# Editing a minibinder against a NUDIX hydrolase

Target, a NUDIX hydrolase from unclassified Halobacteriales (possibly one domain of it): MDHDTTTTWSVQGDAVVDGNTSASPQNESLVIRQGAKALVRDDDEVLLVTERRDDGSTFCTLPGGGVEAGESRQECLQREYREELNCRVDVGPPVGTCLYHHQTLPNTATVYTVFEATPAGRPRPNPRENVVACHWQDPNAPPAETLEPFQRVLANISE

Starting binder: SYEEALEKAAEYADEGFSEAEENGSPYAKSQKDLRDMLYEMIYYYKRGDYEKMKEVLEDYLSRN

This is the structural model for those sequences.
Amino acid sequence: MDHDTTTTWSVQGDAVVDGNTSASPQNESLVIRQGAKALVRDDDEVLLVTERRDDGSTFCTLPGGGVEAGESRQECLQREYREELNCRVDVGPPVGTCLYHHQTLPNTATVYTVFEATPAGRPRPNPRENVVACHWQDPNAPPAETLEPFQRVLANISE
Amino acid sequence: SYEEALEKAAEYADEGFSEAEENGSPYAKSQKDLRDMLYEMIYYYKRGDYEKMKEVLEDYLSRN
């Protein structure tokens, strides 16, 4: 099957659902969030995480998540990294951005800033946060289940 | 607010574009395209044209 989330929903699903002419971005309308992701390097490899969805399927992405009220992107990344990998991280400069449209959230897209990041120790996946593994990967050949916008970000920053 | 979230997203994309442009990155155009798309969404949001706002995002996603 094709890509699971990022390119096809909007054309087909919106045409059907768009019978709703609400004037505001509500439950079935577009939700925009900010997020932060960590680029952690080891030689020529980058750290990816495998996360599990509620239906038991998995996907790969960079460590990180959505910015919560009252925190900066850097604070978000420090919190998310600690939650997901049980490790502190020093947040460096931004190196890219991307947009990811979530199929598992009600019509939500997140603009992620990718920061270089330096961990203070060895990452340990936290299954309570649905992080089931972390692994070093060649950014030019990430696992196929890596979310497509992050595949592009990894290719861009490797070259 | 929703408008503030959109404006922050555009601001962050602009930071990525400015850094990429300053460094001569071949990916500066993709960063600019994301920023410009977000500004266009903001334009239609402020006019209350949510259908067009959604079309802007969908068009961007189809190309990227």

All structures and outcomes here are computed predictions, not measurements.

## Mutant 1: binder position 5

Glutamine in place of Ala5, in helix 1, is predicted to strengthen binding. Alanine only grazes the target's Ile32 and Gln34. Glutamine rests against Ile32 and hydrogen-bonds to Gln34 through both side chain and backbone, so reach and polarity probably both help. This mutant becomes the current lead.

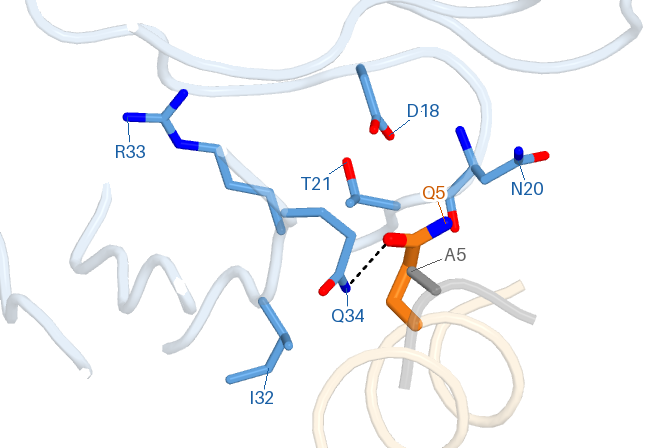
Glutamine (orange) in place of Ala5 (gray), with target residues including Ile32 and Gln34 in blue. Only one of the repeated predictions is pictured each time, with dashes for its possible hydrogen bonds; only those that persist from model to model count as bonds in the text.

## Mutant 2: binder positions 8, 34 and 50

With asparagine in place of both Lys8 and Leu34, and leucine in place of Tyr50, predicted affinity is much lower. No reliable complex emerges. In the current lead, Lys8 meets the target's Gln34, Leu34 covers its Thr97, Cys98 and Leu99, and Tyr50 has no consistent partner. Losing the greasy Leu34 is a plausible but unisolated cause.

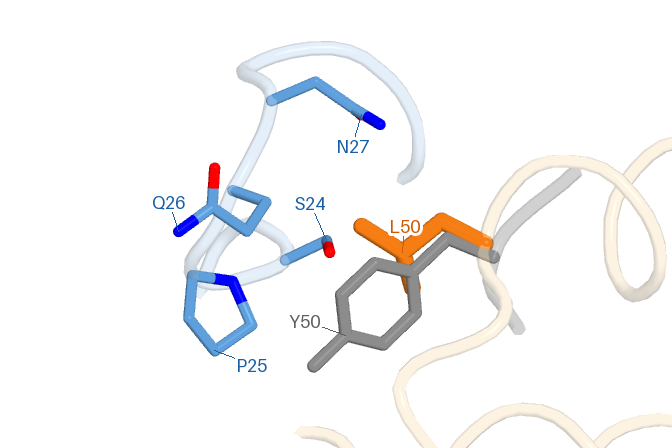
Leucine in place of Tyr50, overlaid on the earlier pose, near the target's Pro25 and Gln26.

## Mutant 3: binder positions 12, 13 and 50

Phenylalanine in place of Tyr12, leucine in place of Ala13 and glutamine in place of Tyr50 are expected to reduce affinity sharply. The binder's placement becomes uncertain. Tyr12 normally lies against the target's Gln34 and Arg73, while Ala13 skims its Thr97. A lost hydroxyl or crowding at position 13 could be responsible.

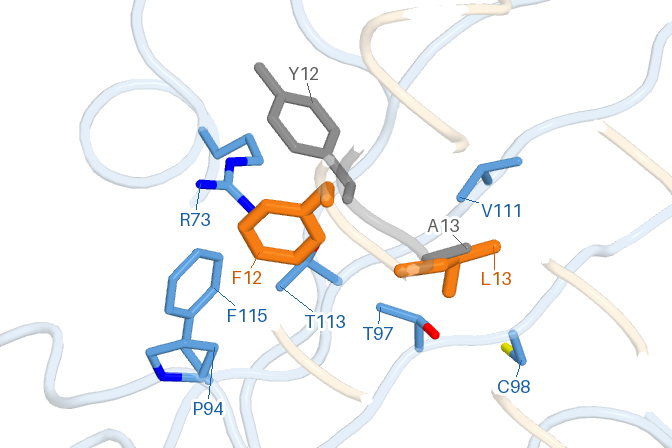
Phenylalanine and leucine in place of Tyr12 and Ala13, overlaid on the earlier pose, near the target's Arg73 and Thr97.

## Mutant 4: binder positions 8, 13 and 50

Serine in place of Lys8, lysine in place of Ala13 and phenylalanine in place of Tyr50 are predicted to weaken binding greatly. Again the model finds no dependable arrangement. Position 13 may have little room, but mutants 2 to 4 all replace Tyr50, so the causes remain entangled.

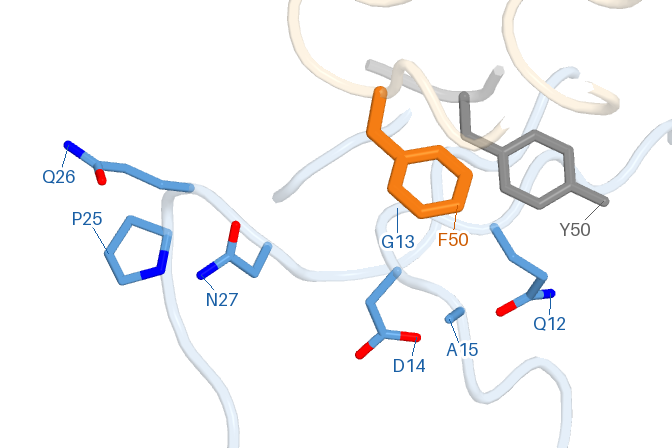
Phenylalanine in place of Tyr50, near the target's Pro25, Gln26 and Asn27.

## Mutant 5: binder position 19

Predicted affinity is much higher with isoleucine in place of Glu19, in helix 1. Glutamate hardly reaches the target's Pro94, whereas isoleucine settles against Pro94 and Val95, a nonpolar patch that likely prefers hydrocarbon to charge. The binder's Glu15 also picks up the target's Pro94, and its Met41 the target's Ile32. Ile19 joins Gln5 in the current lead.

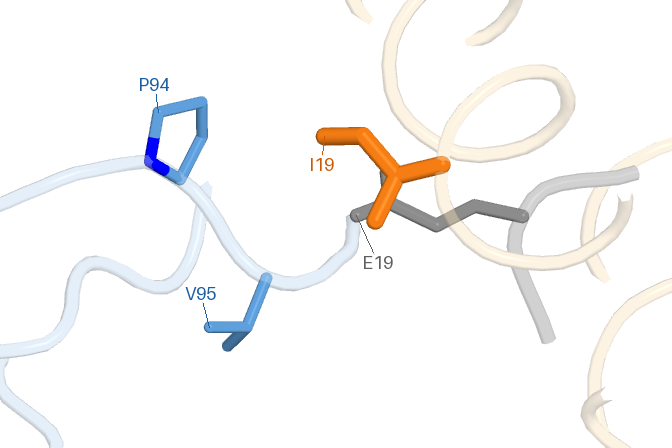
Isoleucine in place of Glu19, beside the target's Pro94 and Val95.

## Mutant 6: binder positions 6, 12 and 19

Tryptophan in place of both Leu6 and Tyr12, with valine in place of Ile19, is expected to reduce affinity severely. No trustworthy complex results. The large rings may not fit where Leu6 meets the target's Ile32 and Tyr12 its Gln34 and Arg73, and valine may reach Pro94 less well.

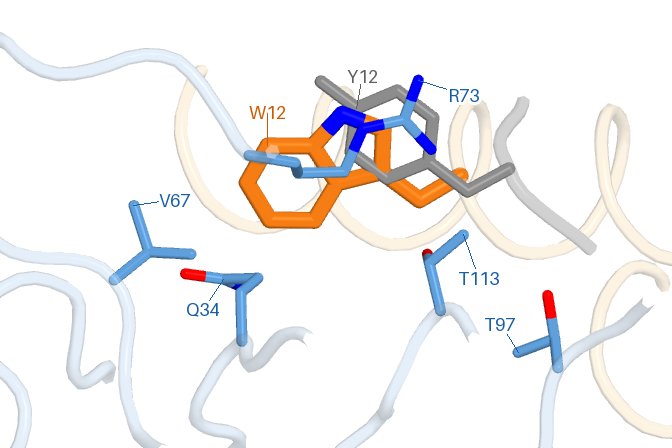
Tryptophan in place of Tyr12, near the target's Gln34, Arg73 and Thr97.

## Mutant 7: binder position 2

Aspartate in place of Tyr2 is predicted to weaken binding considerably. Tyrosine, at the start of helix 1, covers the target's Trp9, Ser10, Val11 and Leu30 and hydrogen-bonds to Leu30's backbone. Short, charged aspartate merely brushes Val11 and Gln12. The binder moves and its Leu6 leaves the target's Ile32, suggesting that the ring anchors this end.

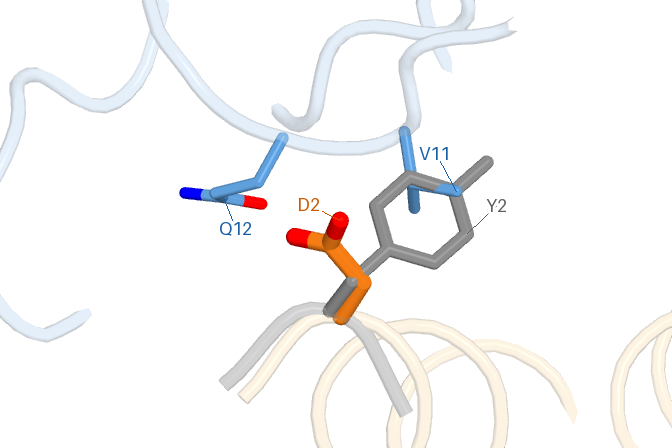
Aspartate in place of Tyr2, with the old binder overlaid on the new pose, near the target's Val11 and Gln12.

## Mutant 8: binder position 27

Serine in place of Tyr27, in helix 2, is expected to enhance affinity. Tyrosine hydrogen-bonds to the backbone of the target's Thr97 and leans on its Arg152, Val153 and Asn156. Serine keeps only Asn156, and the binder's Met41 loses the target's Ile32. These contacts do not explain the gain. The current lead now carries Ser27.

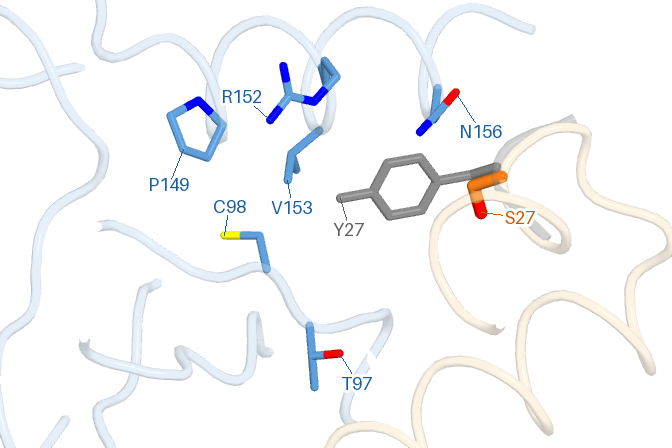
Serine in place of Tyr27, near the target's Thr97, Arg152, Val153 and Asn156.

## Mutant 9: binder position 61

With histidine in place of Leu61, in helix 3, predicted affinity is far lower. Both side chains touch the target's His101, and the binder even gains contacts through Met41, Met53 and Tyr60. The cause is unclear, though a polar ring may suit this spot less than leucine.

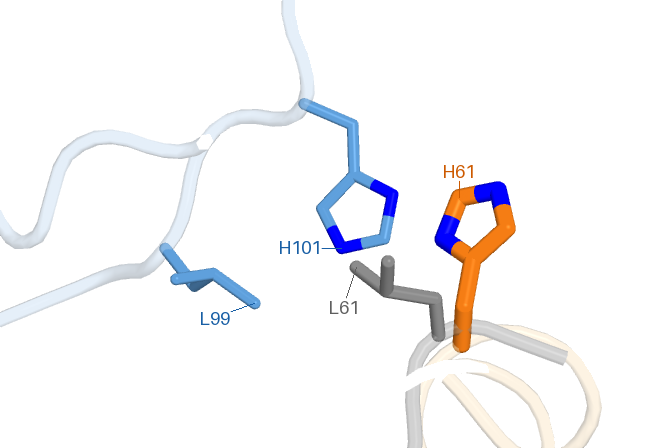
Histidine in place of Leu61, beside the target's Leu99 and His101.

## Mutant 10: binder position 54

Asparagine in place of Lys54, in helix 3, is predicted to weaken binding substantially. Lysine hydrogen-bonds to the backbone of the target's Glu28. Asparagine, probably too short for that bond, makes only glancing contact with Glu28 and Leu30.

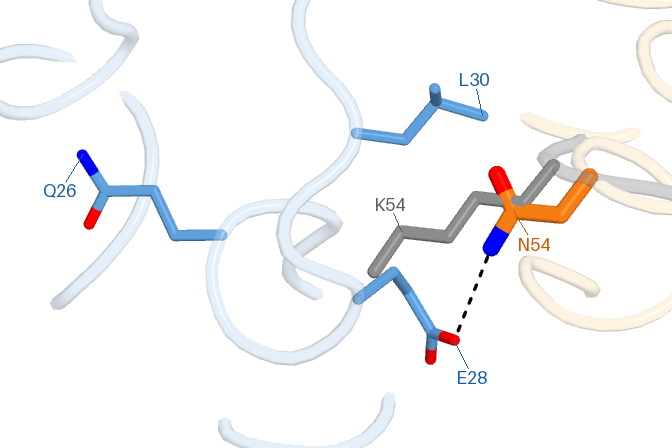
Asparagine in place of Lys54, near the target's Glu28 and Leu30.

## Mutant 11: binder position 15

Predicted affinity is much lower with tyrosine in place of Glu15, in helix 1. Glutamate forms a salt bridge with the target's Arg73 and touches Pro94, while tyrosine finds no lasting partner. The binder repositions, losing interactions at Tyr2, Gln5 and Leu6. The charge pair likely holds the helix in register.

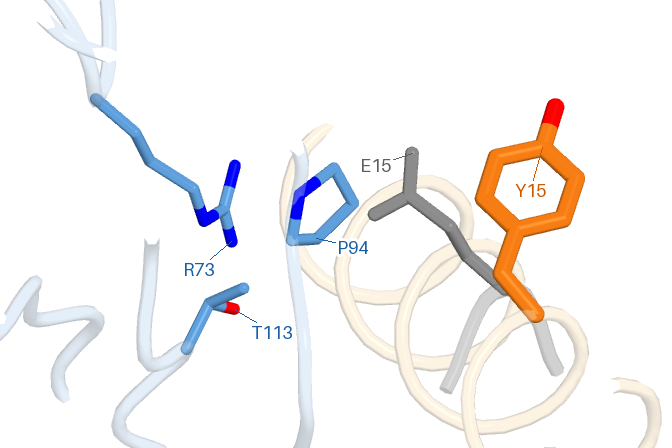
Tyrosine in place of Glu15, near the target's Arg73 and Pro94.

## Mutant 12: binder positions 15, 27 and 57

Serine in place of Glu15, asparagine in place of Ser27 and glutamate in place of Leu57 are expected to reduce affinity greatly. The binder cannot be placed with confidence. The edits remove the charge that pairs with the target's Arg73 and add one where leucine meets its nonpolar Leu30 and Leu99. Either could be costly.

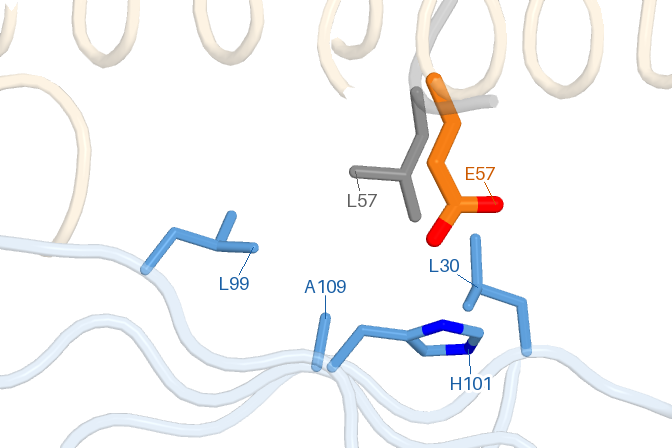
Glutamate in place of Leu57, overlaid on the earlier pose, near the target's Leu30 and Leu99.

## Mutant 13: binder positions 27, 34 and 61

Lysine in place of both Ser27 and Leu61, with alanine in place of Leu34, is predicted to weaken binding markedly. The lysines still reach the target's Asn156 and His101, respectively, but alanine loses its hold on Thr97, Cys98 and Leu99, and the binder sits differently. As in mutant 2, Leu34 is a suspect, though never changed alone.

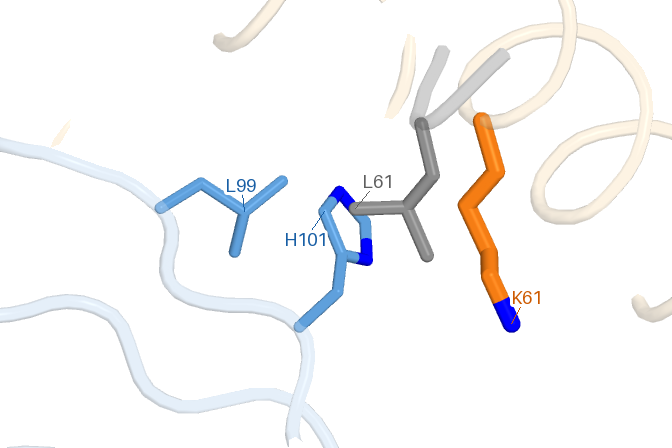
Lysine in place of Leu61, beside the target's Leu99 and His101.

## Mutant 14: binder position 61

Isoleucine in place of Leu61 is expected to reduce affinity, though less than histidine. Contact with the target's His101 persists, leaving the loss unexplained. Shape may matter alongside hydrophobicity, since isoleucine branches closer to the backbone and suits helices less well.

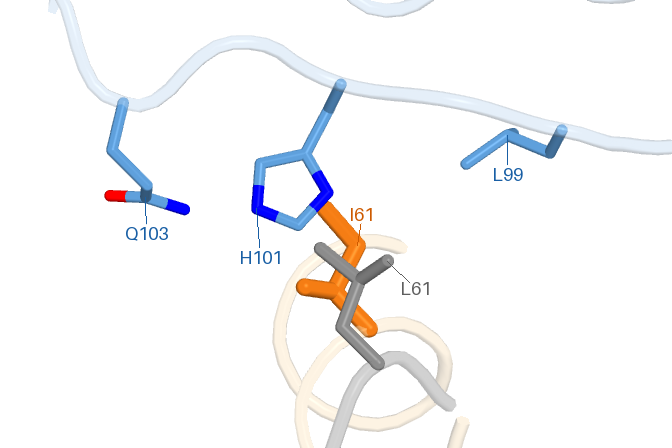
Isoleucine in place of Leu61, near the target's Leu99, His101 and Gln103.

## Mutant 15: binder position 5

With phenylalanine in place of Gln5, predicted affinity is far lower. The ring lies against the target's Ile32, Gln34 and Val111, but the hydrogen bond to Gln34 disappears. The binder shifts, and its Lys8 and Tyr12 also lose that target residue. The added bulk seems to dislodge helix 1.

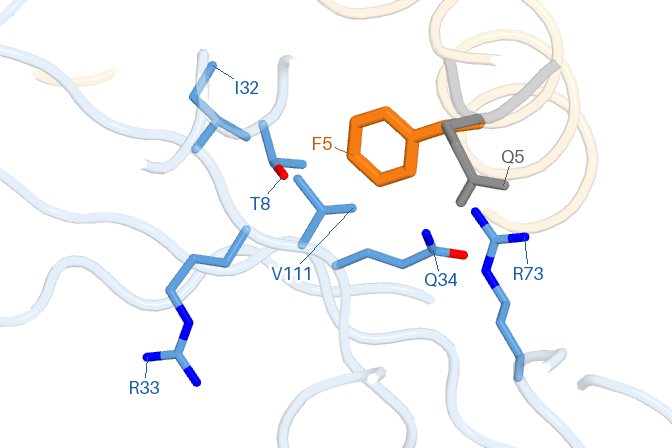
Phenylalanine in place of Gln5, with the old binder overlaid on the new pose, near the target's Ile32, Gln34 and Val111.

## Mutant 16: binder positions 28, 33 and 57

Valine in place of Ala28, alanine in place of Asp33 and tyrosine in place of Leu57 are predicted to strengthen binding. Positions 28 and 33 have no regular target contact before or after. Tyr57, in helix 3, keeps the target's Leu30 and Leu99, adds Trp9, His101 and Ala109, and hydrogen-bonds to His101. The binder's Pro26 also meets the target's Asn156. Tyrosine is the likeliest contributor, although it is not tested alone. All three edits enter the current lead.

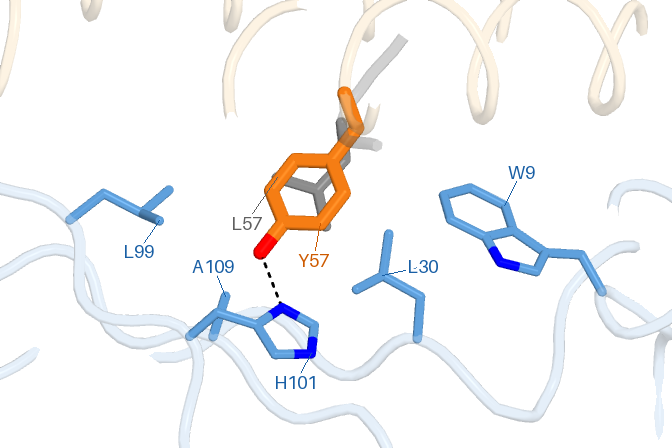
Tyrosine in place of Leu57, among the target's Trp9, Leu30, Leu99, His101 and Ala109.

## What the predictions favor

Mutant 16 is the best design, with a confidently modelled interface and much higher predicted affinity than the start. It carries Gln5, Ile19, Ser27, Val28, Ala33 and Tyr57.

Final binder: SYEEQLEKAAEYADEGFSIAEENGSPSVKSQKALRDMLYEMIYYYKRGDYEKMKEVYEDYLSRN

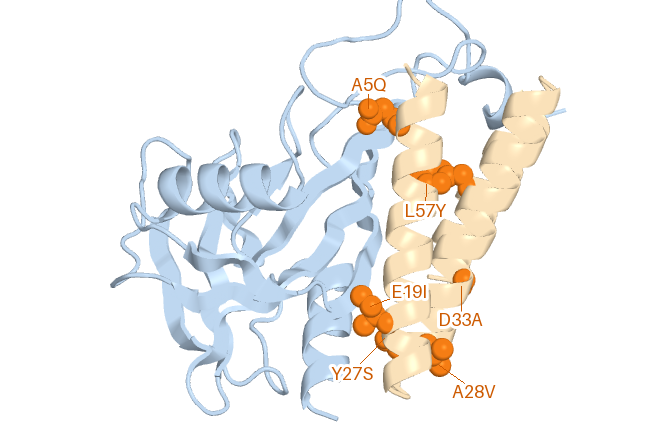
The final complex, with the target pale blue, the binder pale orange and side chains that differ from the start as orange spheres.

Along binder helix 1, the predictions favor tyrosine at 2, glutamine at 5 for the target's Gln34, an acid at 15 for its Arg73, and nonpolar isoleucine at 19 for its Pro94 and Val95. In helix 2, small serine beats tyrosine at 27, while Gln31 and Leu34 engage the target strand around Thr97. In helix 3, long lysine at 54 and leucine at 61 are preferred, and probably tyrosine at 57, which combines nonpolar contact with a hydrogen bond to the target's His101.

The predictions argue against aromatic rings at binder positions 5 and 15, short polar replacements at 2 and 54, and even a conservative swap at 61. Less certainly, they discourage enlarging Ala13, shrinking Leu34 or placing a charge at 57.